User: What chemical problem does this site on a bacterial toxin pose for a nanobody?

Target: MEFEFDEKKSDGNKQKHGLNFYEAQILFFDNNALQLKTLTVDEERRYLLIAMLENKHWSLIFTIRELESGEGFTNKIRIISARRSRQKERDLYEKNKTDSTRIG

Starting nanobody: QLQLQESGPGLVKPSETLSLTCTVSGGPLDSSDSYWGWIRQPPGKGLEWIGDIYVLILPFYNPSLENRVTISVDTSKNQFSLKLSSVTAADTAVYYCARFDPGDDDDPEIDVRGQGTLVTVSS

This is the structural model for those sequences.
Amino acid sequence: MEFEFDEKKSDGNKQKHGLNFYEAQILFFDNNALQLKTLTVDEERRYLLIAMLENKHWSLIFTIRELESGEGFTNKIRIISARRSRQKERDLYEKNKTDSTRIG
Amino acid sequence: QLQLQESGPGLVKPSETLSLTCTVSGGPLDSSDSYWGWIRQPPGKGLEWIGDIYVLILPFYNPSLENRVTISVDTSKNQFSLKLSSVTAADTAVYYCARFDPGDDDDPEIDVRGQGTLVTVSS
């Protein structure tokens, strides 16, 4: 799993929300994460990830970019923003965690 | 410069649906980390948050209005809208559309607001 992001936006996100985009990468390894497809912007699909880190819920916006690497394509995750989840987002995460059949 | 403008009927009959549209200019509706939504101010009362929609798909509604409110988006027109069903005189208010800054809790802050439009519910 490969990541990219704007360093200045990452620094700004840390100042505003307390999480930079290096730290935010950990959210993608939450086995209970809830991923929602958002609107496609300029043919680039955006996703909302709702995940936990250190007993806190985070809502993260990202895109997936398909990159050509030699003999094929790889997917790279571009992190756009991350912030603390609102109550409805936390509720969706917990409901999905409780209602879902665990995989893995 | 980002600007928000409310439009819709200023008079709605009781039991009908209040319908308003917010037109956004000077910037795209589909920003990566924003909430778009509605607040209102009944005569002589404070501001009341109605609801907002995060990343154009995830709505958050005031629990007191949740069963009557829908917020929707039309990205092709750079617009979002409010529908409030089964209105009564208590729904008479100045309605504002707004962009909210996503805070760390359930109280997002108003970032940009429209000028407001009075909607009167009267027979």
């Amino acid at each position: 799993m490969e990541f990219e992001f704007d360093e200045k936006k990452s620094d700004g996100n840390k100042q505003k929300h307390g999480l930079n985009f290096y730290e935010a990468q950990i959210l993608f390894f939450d086995n209970n994460a809830l991923q929602l497809k958002t609107l496609t912007v300029d043919e680039e699909r955006r996703y909302l990830l709702i995940a936990m880190l250190e007993n806190k819920h985070w809502s993260l916006i990202f895109t997936i970019r398909e990159l050509e690497s030699g003999e094929g394509f790889t997917n790279k995750i571009r992190i756009i923003s991350a912030r603390r989840s609102r109550q409805k987002e936390r509720d969706l995460y917990e409901k999905n965690k409780t209602d879902s059949t665990r995989i893995g | 410069q980002l600007q928000l403008q409310e439009s819709g009927p200023g008079l709605v009959k009781p039991s009908e649906t209040l319908s308003l549209t917010c037109t956004v200019s000077g910037g795209p509706l589909d920003s990566s980390d924003s909430y778009w939504g509605w607040i209102r101010q009944p005569p002589g009362k404070g501001l009341e948050w109605i609801g907002d929609i995060y990343v154009l798909i995830l709505p958050f509604y005031n629990p007191s209005l949740e069963n009557r409110v829908t917020i929707s988006v039309d990205t092709s027109k750079n617009q979002f809208s409010l529908k409030l069903s089964s209105v009564t005189a208590a729904d008479t208010a100045v309605y504002y559309c707004a962009r909210f800054d996503p805070g760390d809790d359930d109280d997002p802050e108003i970032d940009v607001r429209g000028q407001g439009t009075l909607v009167t519910v009267s027979s």

Model: The site sets basic side chains (Lys16, Arg83, Arg86, Arg90) and acidic Glu89 beside hydrophobic ones (Leu36, Leu39, Leu48, Ile61). A binder has to cover the greasy surface without burying charges unpaired. All structures and outcomes here are computed predictions, not laboratory measurements. Numbering runs sequentially along each chain, without an antibody scheme.

User: What does D30S+I57G+P59T do?

Model: It is computed to be neutral, so the start remains the running best. In CDR2, Gly57 gives up isoleucine's contact with target Leu36 and Thr38. In CDR1, Ser30 gains a hydrogen bond to target Asp42, which may compensate.

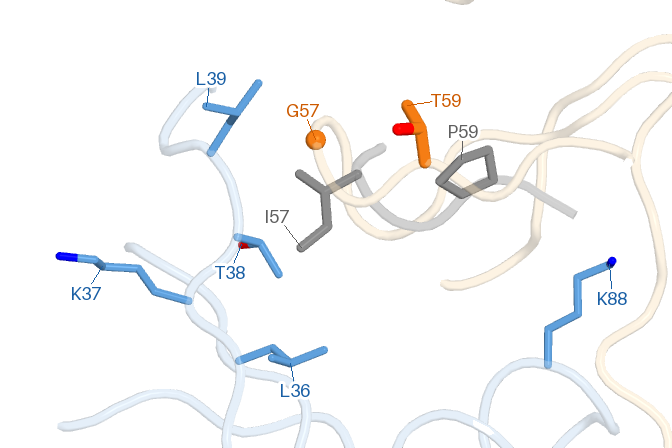
I57G and P59T near target Leu36, Thr38 and Lys88, with old side chains gray, new ones orange and target residues blue. The close-ups each come from a single predicted structure, whose polar contacts are dashed; the text counts only contacts that most of the models share.

User: And S32I+D33R+D105Y?

Model: This step is computed to be unfavorable, and the binder cannot be placed reliably. Its Asp33 pairs with target Arg83 beforehand, so an arginine there may be repelled, though no substitution is isolated.

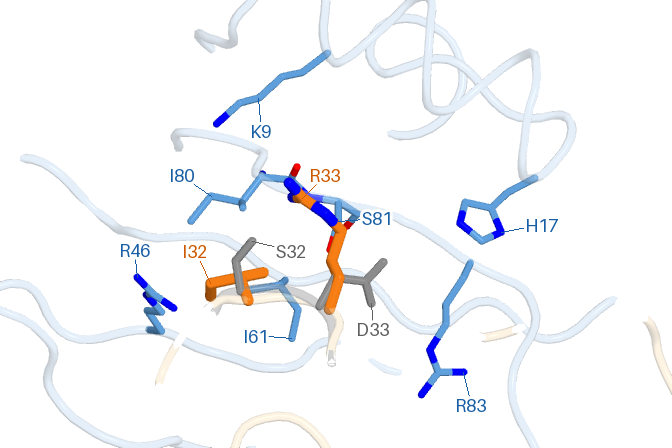
S32I and D33R laid onto the earlier pose, near target Ile80 and Arg83.

User: What about D30S+P59T+D104G?

Model: The computed effect is neutral. Binder Thr59 makes a backbone hydrogen bond to target Lys88, while Ser30 only grazes target Val41. In CDR3, Asp104 has little contact to lose.

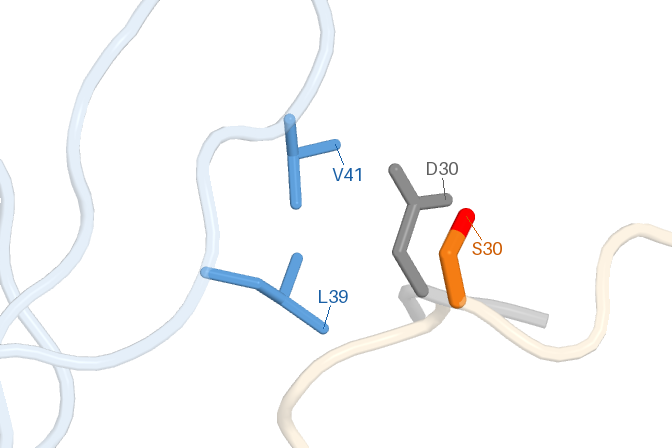
D30S near target Leu39 and Val41.

User: How does D33E+Y54D+L56A fare?

Model: It also comes out neutral. The binder loses Tyr54's broad packing and Leu56's contact with target Leu39. Asp54 takes over the salt bridge to target Arg83 from Asp33, perhaps offsetting those losses.

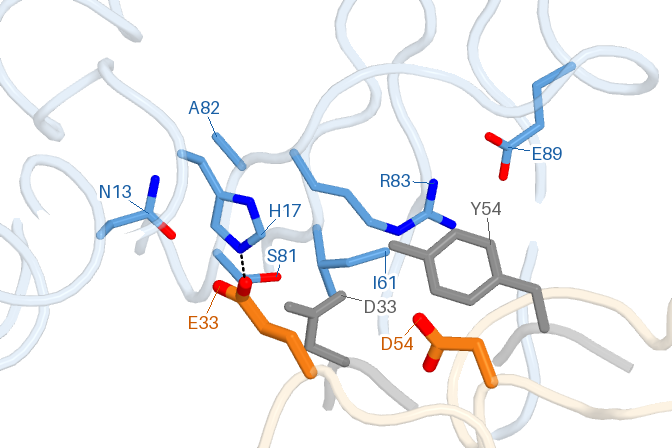
Y54D and D33E near target Ser81, Arg83 and Glu89.

User: And S31Y+S32D+D106T?

Model: No real change is computed. Binder Tyr31 settles against target Arg46, while position 32 leaves target Ile80 and position 106 loses its salt bridge to target Arg90. That bridge seems dispensable in this combination.

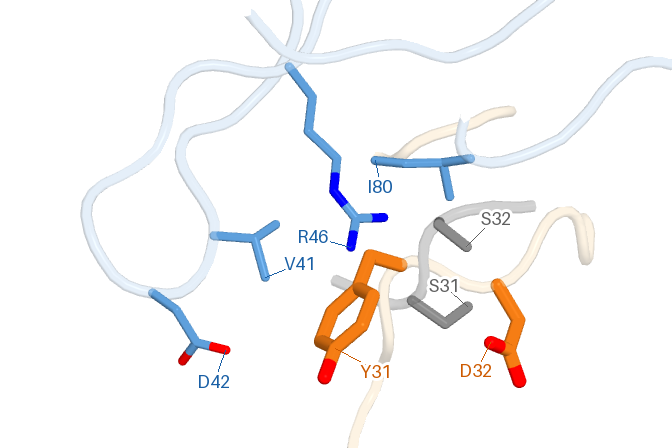
S32D and S31Y near target Arg46 and Ile80.

User: What follows from Y35R+L58F+D105E?

Model: The set is computed to be unfavorable, with no dependable binding geometry. Binder Tyr35 lies against target Arg83 and Arg86, so another positive charge is a plausible culprit, but the other substitutions may contribute.

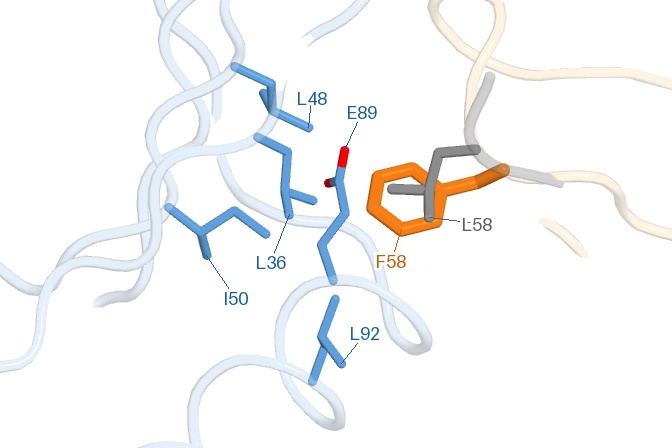
L58F near target Glu89 and Leu92.

User: And D104Y alone?

Model: It is computed to be neutral. Like the aspartate, binder Tyr104 merely brushes target His17 and Arg84, suggesting a peripheral position.

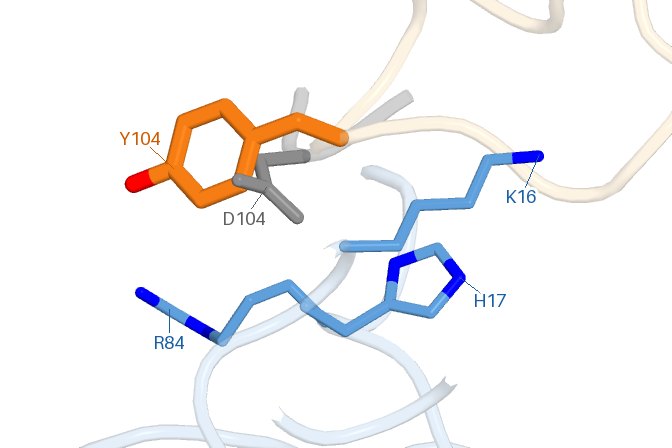
D104Y near target Lys16, His17 and Arg84.

User: What does D52W do?

Model: This substitution is computed to be unfavorable. It removes the CDR2 salt bridge to target Arg86 and leaves the placement uncertain. Lost charge, added bulk or both could be responsible.

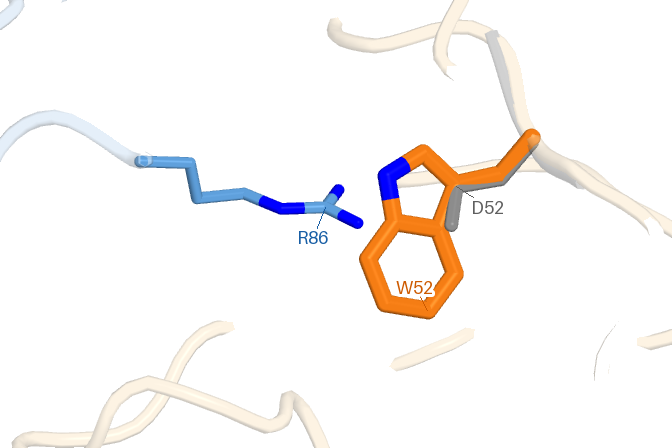
D52W laid onto the earlier pose, beside target Arg86.

User: How about Y35W+L56I+D101E?

Model: The prediction is unfavorable, and no trustworthy complex emerges. The original residues meet target Arg83, Leu39 and Lys16, respectively. Each replacement keeps its chemical class, so shape may matter at one or more of them.

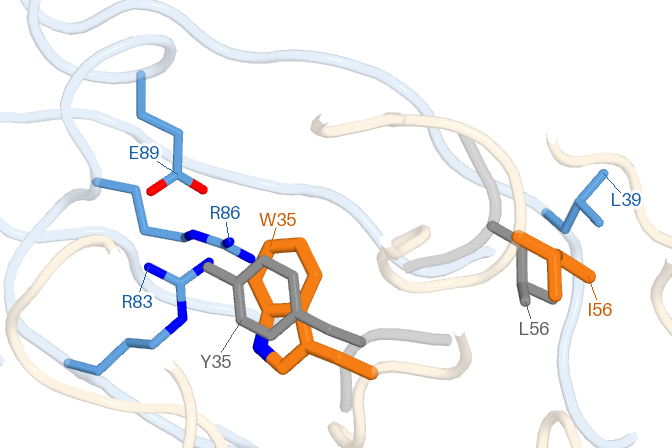
Y35W and L56I near target Leu39, Arg83 and Arg86.

User: And D52G+G103S?

Model: It too is computed to be unfavorable, without a settled pose. Both tiny and bulky replacements of binder Asp52 now fare worse, pointing to its lost pairing with target Arg86, although G103S clouds the inference.

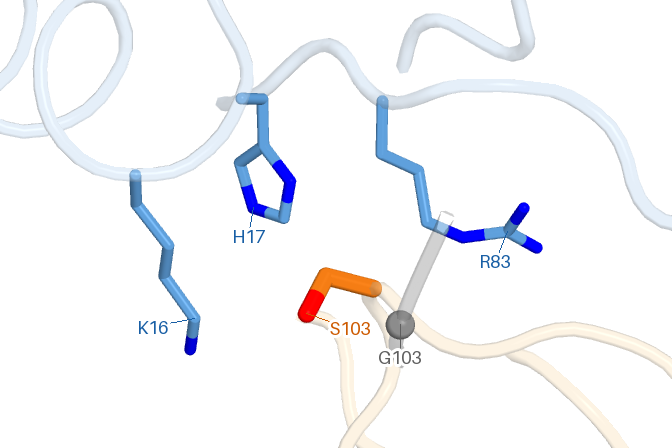
G103S laid onto the earlier pose, near target Lys16, His17 and Arg83.

User: What of Y54P+L58I?

Model: The pair is computed to be unfavorable, and its docking is unclear. An earlier variant tolerates losing binder Tyr54, so proline may distort CDR2, or Ile58 may fit poorly against target Glu89 and Leu92.

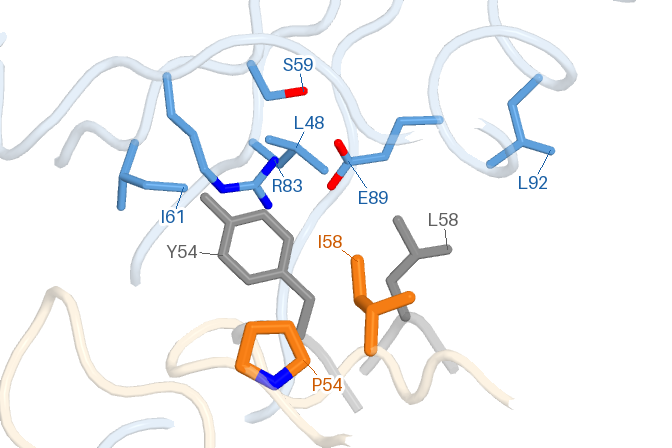
Y54P and L58I near target Arg83, Glu89 and Leu92.

User: And F60Y?

Model: It is computed to be favorable and becomes the running best. This CDR2 ring still rests against target Arg86, Lys88 and Glu89, and now hydrogen-bonds to Glu89, as does binder Tyr35. The added hydroxyl probably suits that carboxylate, outweighing binder Tyr54's lost contact with target Arg83.

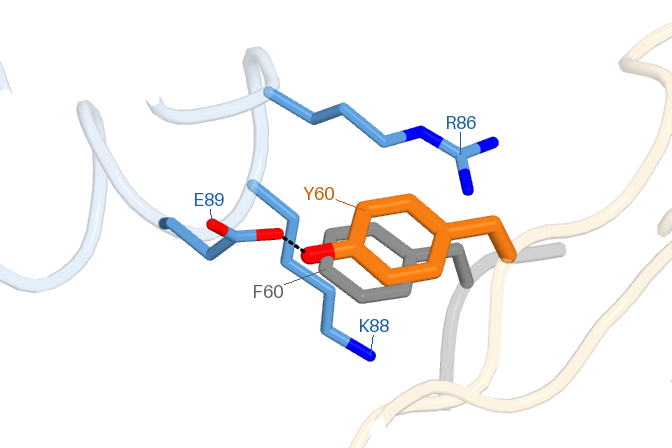
F60Y near target Arg86, Lys88 and Glu89.

User: From there, what does D30M+D33F+Y60F do?

Model: It is computed to be strongly unfavorable, with no reliable placement. It undoes the Tyr60 gain and swaps two CDR1 acids for hydrophobic residues beside a basic surface. Their shares of the loss cannot be separated.

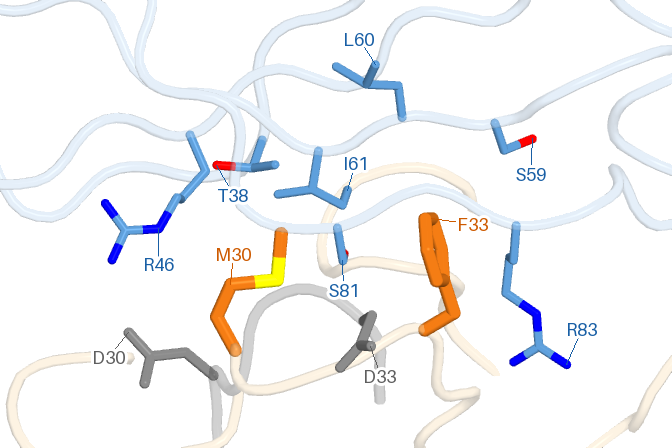
D33F and D30M near target Arg46, Ser81 and Arg83.

User: And Y35S+Y54D+P102L?

Model: The combination is computed to be favorable, and all three carry forward. The binder shifts, shedding the packing of Tyr35 and Tyr54, while Leu102 keeps proline's contacts with target Arg83 and Arg86. Binder Asp33 now engages target Lys16 and His17, and Ser32 makes a backbone hydrogen bond to target Ser81. These gains may outweigh placing Asp54 near the target's like-charged Glu89.

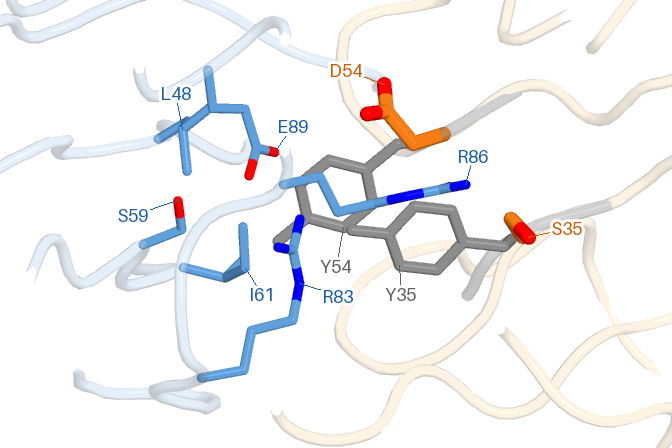
Y54D and Y35S near target Arg83, Arg86 and Glu89.

User: What about V55F+P59T?

Model: This pair is computed to be favorable and joins the running best. Where binder Val55 meets target Thr38 and Ile61, Phe55 spans Leu48, Ser59, Ile61, Arg83 and Glu89, perhaps filling space vacated by Tyr54. Binder Asp54 gains salt bridges to target Arg83 and Arg86, and Leu56 returns to target Leu39. Position 59 keeps its backbone bond to target Lys88, so the ring is the likelier cause, though it is not tested alone.

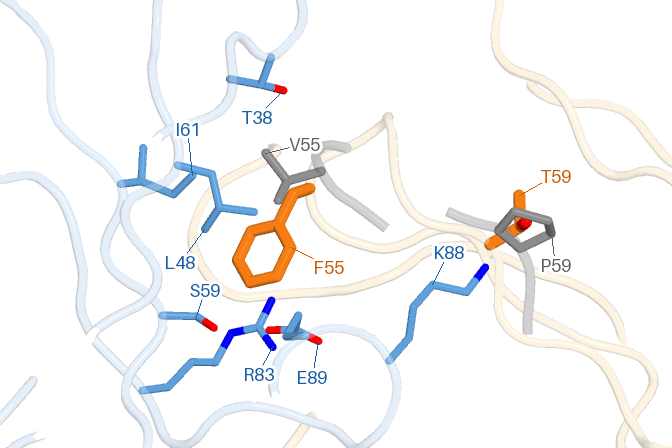
V55F and P59T near target Leu48, Ile61, Arg83 and Lys88.

User: How does L56A+D104G fare?

Model: The computed effect is strongly unfavorable. Binder Ala56 meets target Leu48 instead of Leu39, Phe55 loses Leu48, and Asp54 loses its bridge to target Arg86. Both substitutions appear in earlier neutral steps, so their cost seems to depend on context.

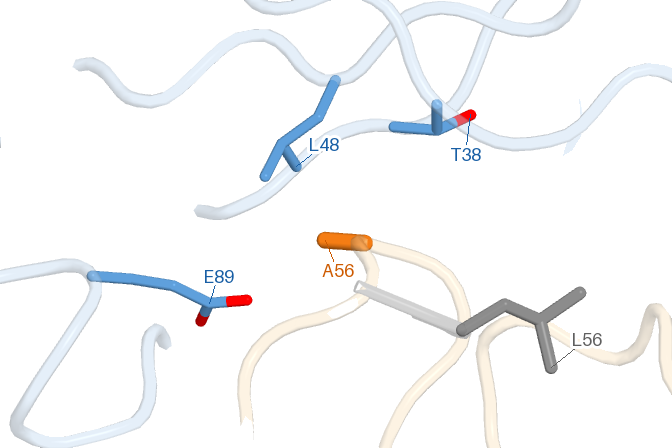
L56A near target Thr38, Leu48 and Glu89, with the old binder laid onto the new pose.

User: And P28S+D30T+D107P?

Model: This is also computed to be strongly unfavorable. The replaced residues hardly reach the target, so their own contacts do not explain it. Altered loop shapes might, since binder Ser32 and Asp54 lose their bonds to target Ser81 and Arg86, respectively.

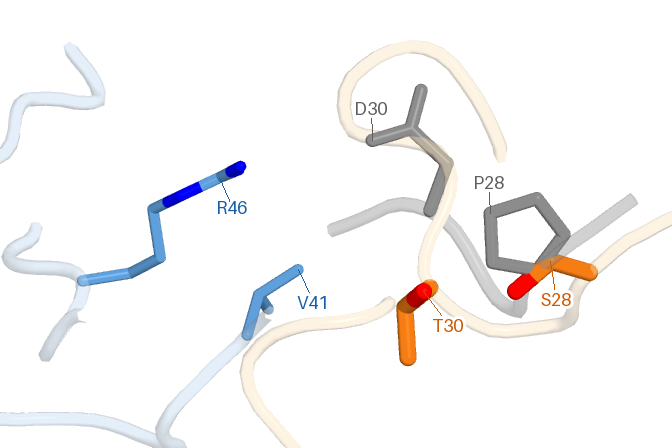
D30T and P28S near target Val41 and Arg46.

User: Which design is best overall?

Model: The one carrying Y35S+Y54D+V55F+P59T+F60Y+P102L is computed to be far more favorable than the start, with moderate confidence in its predicted interface.

Its sequence: QLQLQESGPGLVKPSETLSLTCTVSGGPLDSSDSSWGWIRQPPGKGLEWIGDIDFLILTYYNPSLENRVTISVDTSKNQFSLKLSSVTAADTAVYYCARFDLGDDDDPEIDVRGQGTLVTVSS

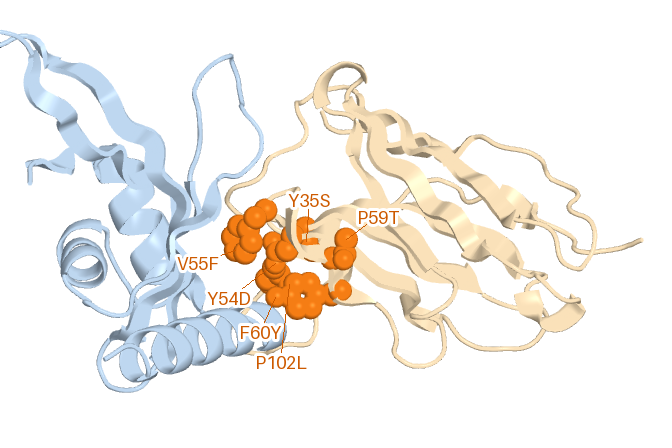
The final complex, with the target pale blue, the binder pale orange and the changed side chains as orange spheres.

User: What does this target want from a binder?

Model: The predictions favor acids facing its basic residues: binder Asp52 and Asp54 at target Arg86, Asp54 also at Arg83, and Asp33 and Asp101 at target Lys16. They favor hydrophobic CDR2 side chains alongside, with Phe55 over target Leu48 and Ile61 and Leu56 against target Leu39. Binder position 60 does better with tyrosine, which can both pack and hydrogen-bond to target Glu89.

They argue against replacing binder Asp52. Less certainly, because the evidence comes from combined substitutions, they disfavor arginine at binder positions 33 or 35, proline at 54 or 107, and trimming Leu56 once Phe55 is in place.